Scientist: The target is a PTS EIIA type-2 domain-containing protein from Myxococcota, possibly just one domain of it.

Its sequence is: MRLTDLLSPERVGIKRANGEPFDKEKAIGLLATLIGERDGVSVADVKRALLEREQLQSTGIGEGVAIPHGALPQLSEQVAALLIVPDGVDFQAIDDANVTILFGVITPKRATGEHLKTLARVSRLLRNKDFRARLIGSADEQSVYDLIKVEEGGTEPSPAHRELAAAAASSKDAGHEGTEKKGAS

The starting design, a 90-residue minibinder, is: SSILEMARELARELREFIESIPPEFRGANYYFLKEAEEFIERVVRAVERGGEEGLEELGFSKEDVEAIIEFVRDYMRKFRRYIERKERAQ

Predicted starting complex, target first:
């Protein structure tokens, strides 16, 4: 499972300071709006699910990252939204730092280990401080989505592996086409 | 296997840390770690029974479990530091 299987560019948002107060509840509200209505579940239902979990204790896991999450049995599949808050929001995170990156996830039901898998992948992706800085500094939502897509794609089997498999299938005696360099990975 | 050893070690670490958490800190973070302990114990049993195929039957790859172990360990370290800061602030 790739995180870009749970996201789309339309579910990425950037909230910049605009002079109006912005807090944890509003940040979760934006995540719910980004996730949107689906499978008979309203935006209000999504917001409620995220807040109910968050009120038990913060999902701010440190270093400016929060992973708000909840379960809604009506859903057919996991769905996620990503919200960048460059100016930070107080999320009562475990390390008391403001949160700048919120990855919201709604799942169809509490599956054994499914939350752990998603949380672990998000945490691994966002562990790199320079990558987080690039997300925060992005000009628009598409750039944010593209950064995640590229960073996650760096763990896929190399194009060379696929080319070797194709060459083996051809049973070539002598190839006029050498192995092409796929250095842009 | 190396995944079995890693999972067993995490299970021991989780058990010890969870038992050490003071009652006043037994909120959502505590219950998250108990949930993680239950999951990793299921991983240990699955790998003991059938190796990596036993793990796949559980619905997880080796890479999934490695990432989960890494995440849970990091989570424990952060929660330990959180507890320490709050106790020191008293």
């Amino acid at each position: 499972m790739r995180l870009t299987d749970l996201l789309s560019p339309e579910r990425v948002g950037i909230k910049r300071a605009n002079g109006e107060p912005f807090d944890k509840e509003k940040a979760i509200g934006l995540l719910a709006t980004l996730i949107g209505e689906r499978d008979g579940v309203s935006v209000a239902d999504v917001k409620r699910a995220l807040l109910e979990r968050e009120q038990l204790q913060s999902t701010g896991i440190g270093e400016g990252v929060a992973i708000p999450h909840g379960a809604l049995p009506q859903l057919s599949e996991q769905v996620a939204a990503l919200l960048i808050v460059p100016d930070g929001v107080d999320f009562q995170a475990i390390d008391d730092a403001n949160v700048t990156i919120l990855f919201g996830v709604i799942t169809p039901k509490r599956a054994t280990g499914e939350h752990l898998k998603t949380l672990a992948r998000v945490s691994r992706l966002l562990r790199n401080k320079d990558f987080r800085a690039r997300l925060i500094g992005s000009a628009d939502e598409q750039s944010v989505y593209d950064l995640i897509k590229v960073e996650e794609g760096g763990t896929e089997p190399s194009p060379a592996h696929r080319e070797l498999a194709a060459a083996a299938a051809s049973s070539k005696d002598a190839g006029h086409e050498g192995t092409e360099k796929k250095g842009a990975s | 296997s190396s995944i079995l050893e890693m999972a067993r070690e995490l299970a021991r670490e989780l058990r010890e840390f969870i038992e050490s958490i003071p009652p006043e800190f037994r909120g959502a973070n505590y219950y998250f770690l108990k949930e993680a302990e239950e999951f990793i114990e299921r991983v240990v049993r699955a790998v003991e029974r059938g190796g990596e195929e036993g793990l796949e039957e559980l619905g997880f790859s080796k890479e999934d479990v490695e990432a989960i172990i890494e995440f849970v360990r990091d989570y424990m370290r952060k929660f330990r530091r959180y507890i320490e800061r709050k106790e020191r602030a008293q």

Where is the site?

Colleague: It centers on the target's largely helical stretch from R110 to R127, where L116, L119 and A120 lie among basic side chains. Target residues around Q57, H69 and I94 complete it. Every structure and outcome here is a computed view of the interface, with no lab measurement behind it.

Scientist: Trial 1 swaps the binder's I68 for tryptophan. Which way does binding move with I68W?

Colleague: Predicted binding deteriorates sharply. The isoleucine, in binder helix 4, rests against target L116 and K117. Tryptophan meets L116 and A120 instead, and the pose shifts. Binder E35 gains a hydrogen bond to target H115, but binder F32, F39 and D64 lose their respective contacts with target L116, G113 and K117. The ring is probably too bulky, and the start remains the working design.

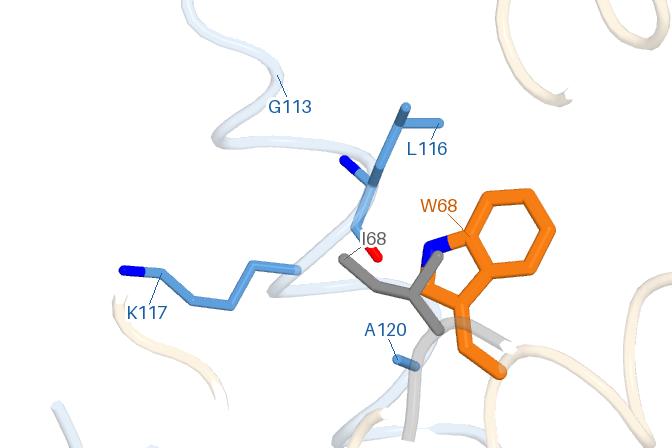
I68W beside target L116, K117 and A120, with the old side chain gray, the new one orange and target residues blue. The close-ups each come from a single predicted structure, whose polar contacts are dashed; some don't hold up in repeat predictions, and the text doesn't count them.

Scientist: Is binding impaired by F79Y in trial 2?

Colleague: No, it's predicted to be preserved. Either ring, in helix 4, only grazes target I94, so the added hydroxyl seems to matter little. A salt bridge appears between binder E35 and target R110 without a clear benefit, and F79 stays.

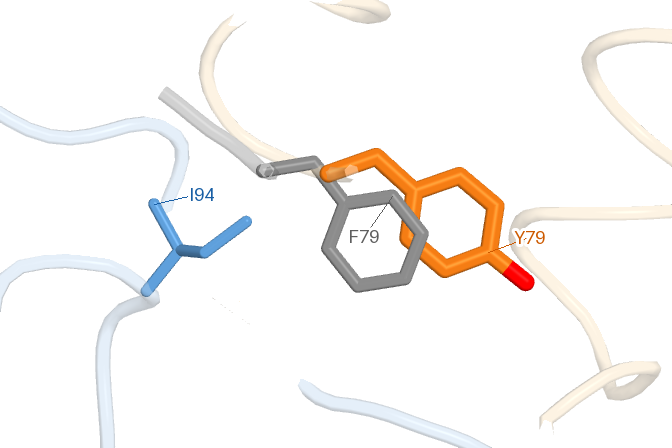
F79Y shown with target I94.

Scientist: If we make R85K in trial 3, do we lose affinity?

Colleague: No, modelled affinity is kept. The arginine in helix 4 hydrogen-bonds to the backbone of target I94, while the shorter lysine scarcely reaches that residue. The bond looks dispensable, but the swap offers no gain and isn't retained.

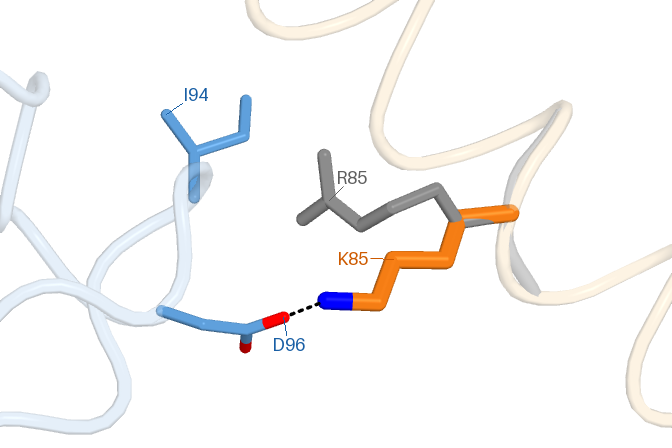
R85K with target I94 and D96, the old binder overlaid on the new pose.

Scientist: For trial 4, E70I, what is the direction of any change?

Colleague: The prediction shows essentially none. E70, in helix 4, forms a salt bridge with target R124, and isoleucine gives that up for a glancing contact with target R127. Glutamate suits this basic patch, yet its charge appears inessential. The working design is unchanged.

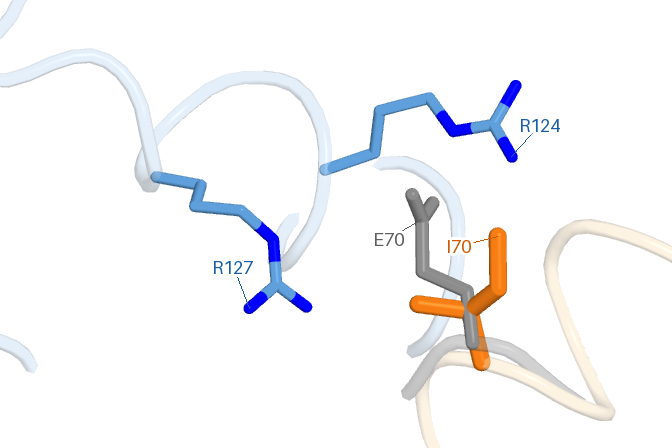
E70I alongside target R124 and R127.

Scientist: Does I83V, trial 5, impair binding?

Colleague: Not at all; predicted binding is enhanced. This swap trims a methyl group from a helix 4 side chain, but neither version makes lasting contact with the target, so the contacts don't explain the gain. V83 enters the working design.

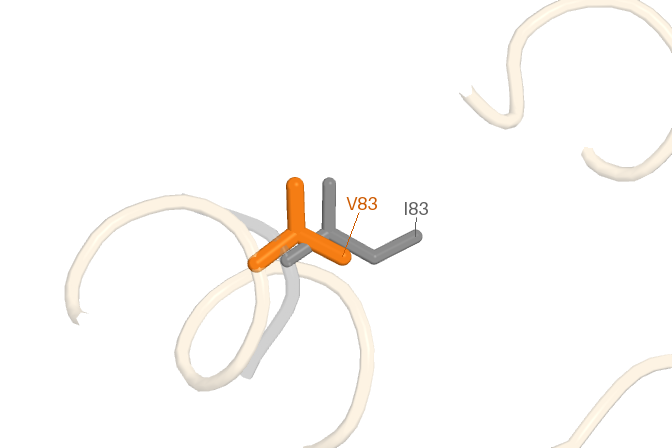
I83V, with no target residue near enough to be drawn.

Scientist: Does F71Q cost us affinity in trial 6?

Colleague: Yes, computed affinity falls. From helix 4, phenylalanine spreads across target I61, L119, A120 and S123. Glutamine keeps only L119 and A120, although binder E35 picks up packing against target H115. A flexible, polar side chain is probably a poor cover for this mostly nonpolar surface. F71 stays.

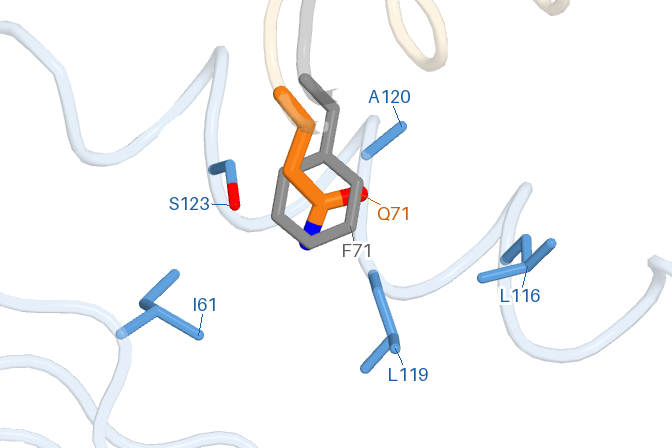
F71Q among target I61, L119, A120 and S123.

Scientist: Trial 7 is E63P. Does binding go up or down?

Colleague: Neither, in the prediction. Both residues, in helix 4, only brush target R124. Elsewhere, binder E35 meets target A111, while binder G59, R85 and K86 lose their respective links to target K117, D95 and D96. Proline often disrupts helices, but may be tolerated because it sits near this one's beginning. It isn't carried forward.

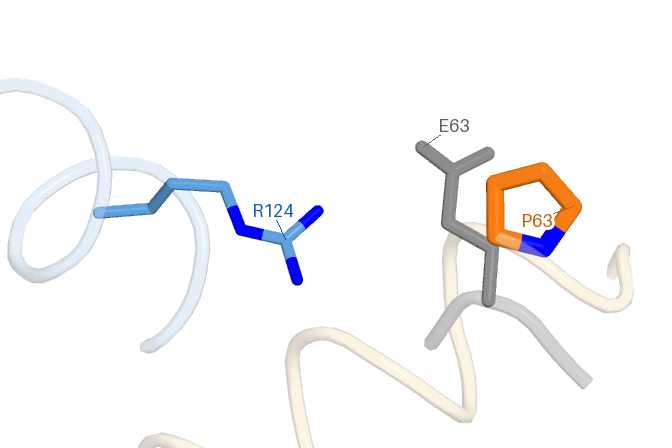
E63P shown with target R124.

Scientist: Is binding impaired by E35L in trial 8?

Colleague: Yes, it's predicted to suffer. In the working design, this helix 2 glutamate has a salt bridge to target R110 and a hydrogen bond to target H115. Leucine lies against target R110 and A111 but can make neither bond, which plausibly explains the drop. Binder R85 and K86 also let go of target D95 and D96, though they do so without penalty in E63P. We keep E35.

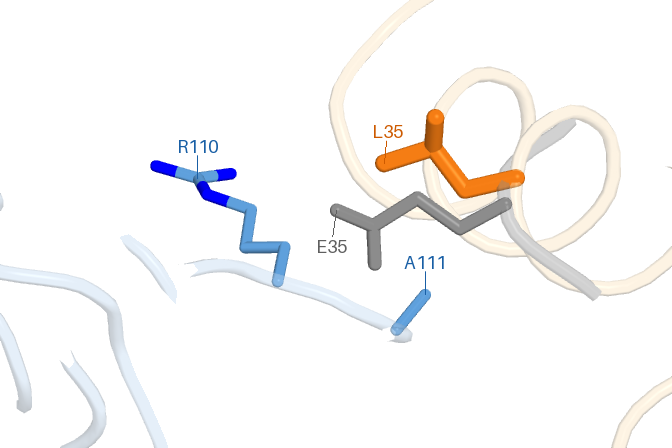
E35L with target R110 and A111, the old binder overlaid on the new pose.

Scientist: If we make F60Y in trial 9, does affinity fall?

Colleague: No, it's expected to hold. Either ring at this loop position sits against target G113 and K117. Tyrosine adds a hydrogen bond to the backbone of target E114, while binder G59 loses its backbone bond to K117. Those changes may cancel, and F60 remains.

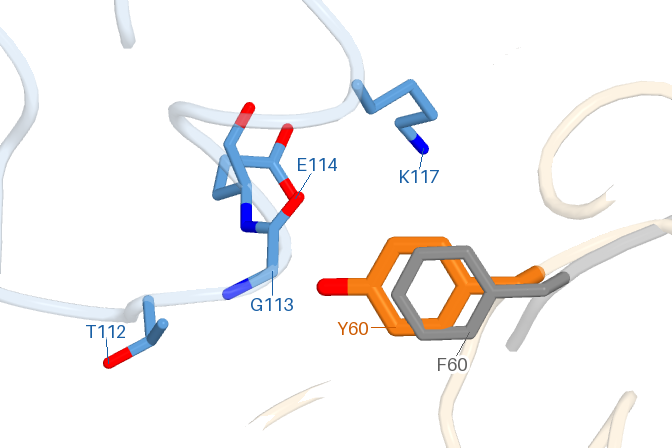
F60Y beside target G113, E114 and K117.

Scientist: Which way does R42S take binding in trial 10?

Colleague: Predicted binding stays about level. Arginine reaches from helix 2 to lie against target T112 and hydrogen-bond to its backbone. The much shorter serine has no consistent partner on the target, which suggests those contacts contribute little. The swap is set aside.

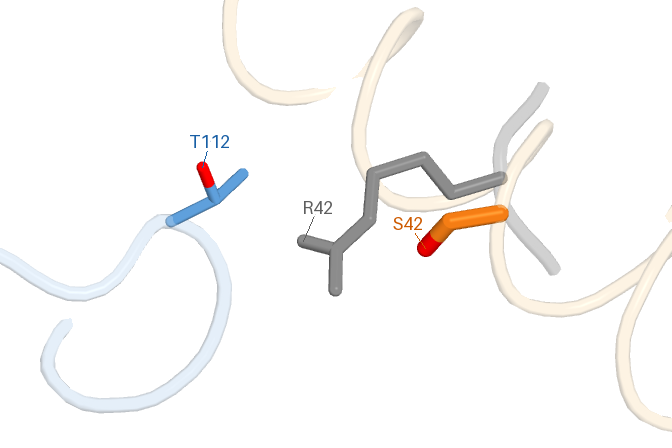
R42S shown with target T112.

Scientist: Does N29T, trial 11, hurt binding?

Colleague: No, modelled binding is preserved. N29, in helix 2, leans on target Q57 and bonds to it through the binder's backbone. Threonine also touches and hydrogen-bonds to Q57, so another small polar residue apparently serves. The working design keeps N29.

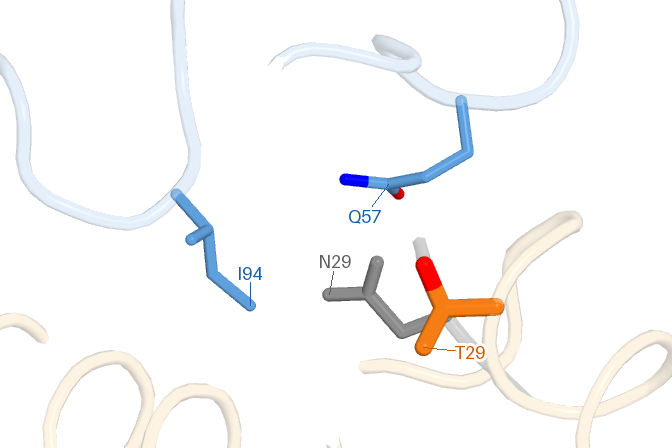
N29T with target Q57 and I94.

Scientist: With A28G in trial 12, do we lose affinity?

Colleague: No, we gain a great deal of predicted affinity. Alanine, in helix 2, only skims target L56 and Q57, whereas glycine's backbone hydrogen-bonds to target R53. Binder N29 gains bonds to R53 and the backbone of target S58, and binder F32 reaches target H69. Removing the methyl may let this stretch settle closer, outweighing the contacts that binder F79, R85 and K86 lose with target I94, D95 and D96. G28 joins V83 in the working design.

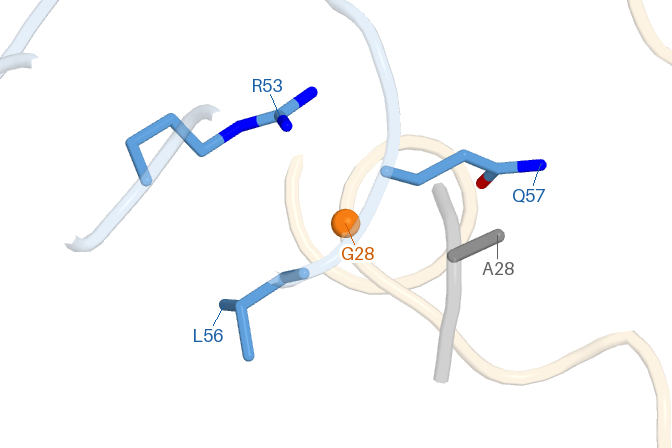
A28G with target R53, L56 and Q57, the old binder overlaid on the new pose.

Scientist: For G28Y, trial 13, how does binding change?

Colleague: It's predicted to deteriorate greatly. Tyrosine rests against target R53, but the backbone hydrogen bond is gone. Binder N29 and R42 lose their bonds to the backbones of target S58 and A111, and binder F32 leaves target H69. With glycine ahead of both alanine and tyrosine, the closer fit seems to leave little room for a side chain. G28 stays.

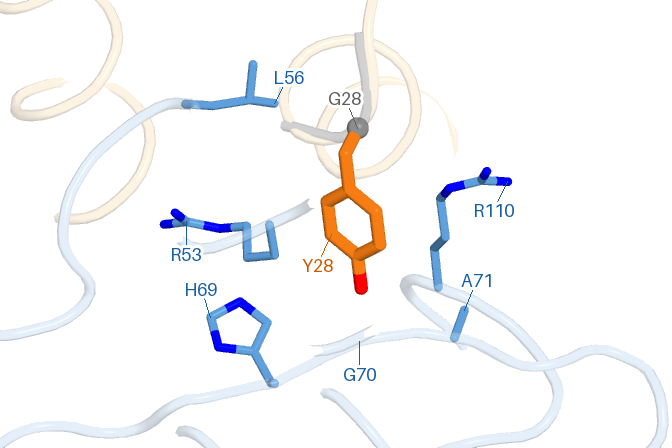
G28Y with target R53, L56 and H69, the old binder overlaid on the new pose.

Scientist: Is binding impaired by I68Y in trial 14?

Colleague: Yes, severely, according to the prediction. Isoleucine now nestles among target L116, K117 and A120. Tyrosine loses K117, and binder D64 loses its salt bridge to that lysine, just as with tryptophan. New contacts from binder G28 to target Q57 and binder A67 to target A120 don't compensate. Both results suggest a space that fits a branched aliphatic side chain better than a large ring. I68 remains.

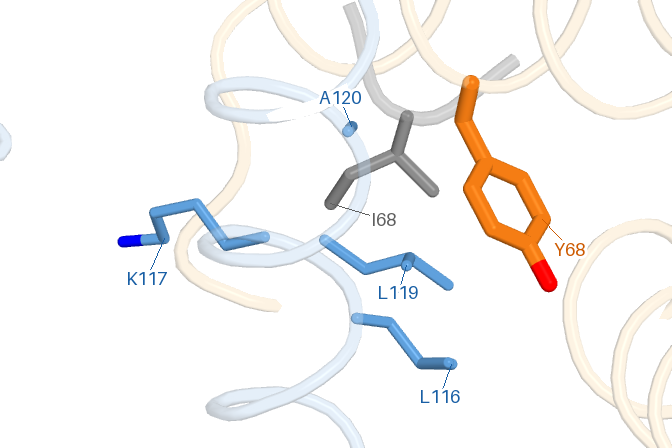
I68Y among target L116, K117, L119 and A120.

Scientist: Trial 15 is F79Y, now with G28 and V83 present. Do we lose affinity?

Colleague: No, computed affinity is about the same. Phenylalanine makes only faint contact with target Q57 and I94, while tyrosine settles against Q57 and hydrogen-bonds to it. The backbone of binder G28 also bonds to Q57. Such bonds may merely replace ones to water, and the swap isn't adopted.

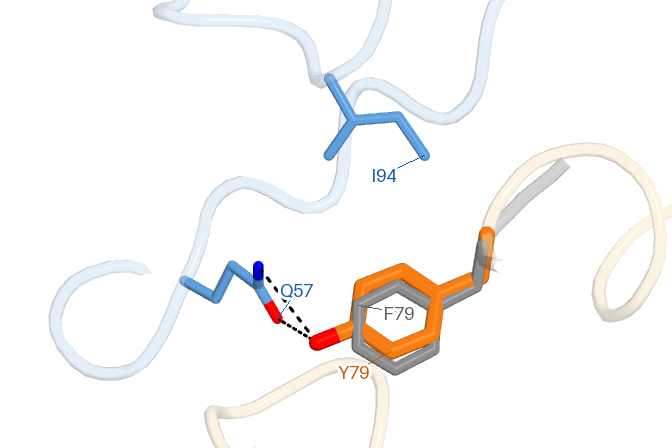
F79Y with target Q57 and I94.

Scientist: Which design ranks best overall?

Colleague: The A28G/I83V variant, which ranks far above the start and has a confidently predicted interface.

Its sequence is: SSILEMARELARELREFIESIPPEFRGGNYYFLKEAEEFIERVVRAVERGGEEGLEELGFSKEDVEAIIEFVRDYMRKFRRYVERKERAQ

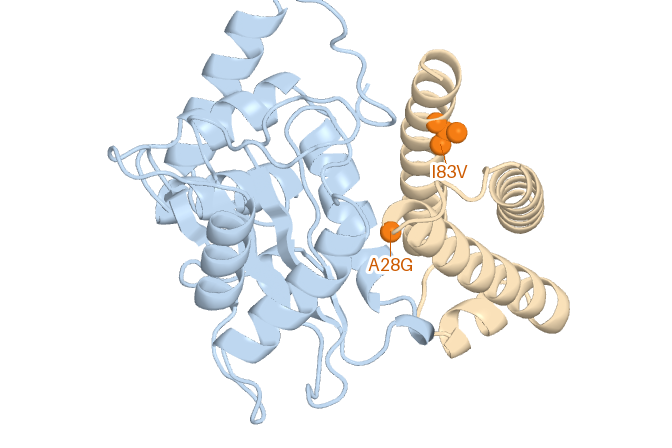
The whole complex, with the target pale blue, the binder pale orange and the A28G/I83V positions marked by orange spheres.

Scientist: So what does this target want from a binder?

Colleague: The predictions favor nonpolar cover for target L116, L119 and A120, with isoleucine at binder position 68 and phenylalanine at 71. Binder F32, F39 and F60 extend that cover and binder D64 pairs with target K117 and R121, though no trial removes those rings or that charge. They also favor glycine at binder position 28, near target R53, and glutamate at 35, facing target R110. Either asparagine or threonine serves at binder position 29, and valine is preferred at 83 for reasons the contacts leave open.

The swaps at binder positions 42, 63, 70, 79 and 85 matter little, even when a hydrogen bond or salt bridge comes or goes. What the predictions disfavor in the binder is a large ring at 68, added bulk at 28, a polar replacement such as glutamine at 71, and a nonpolar one such as leucine at 35.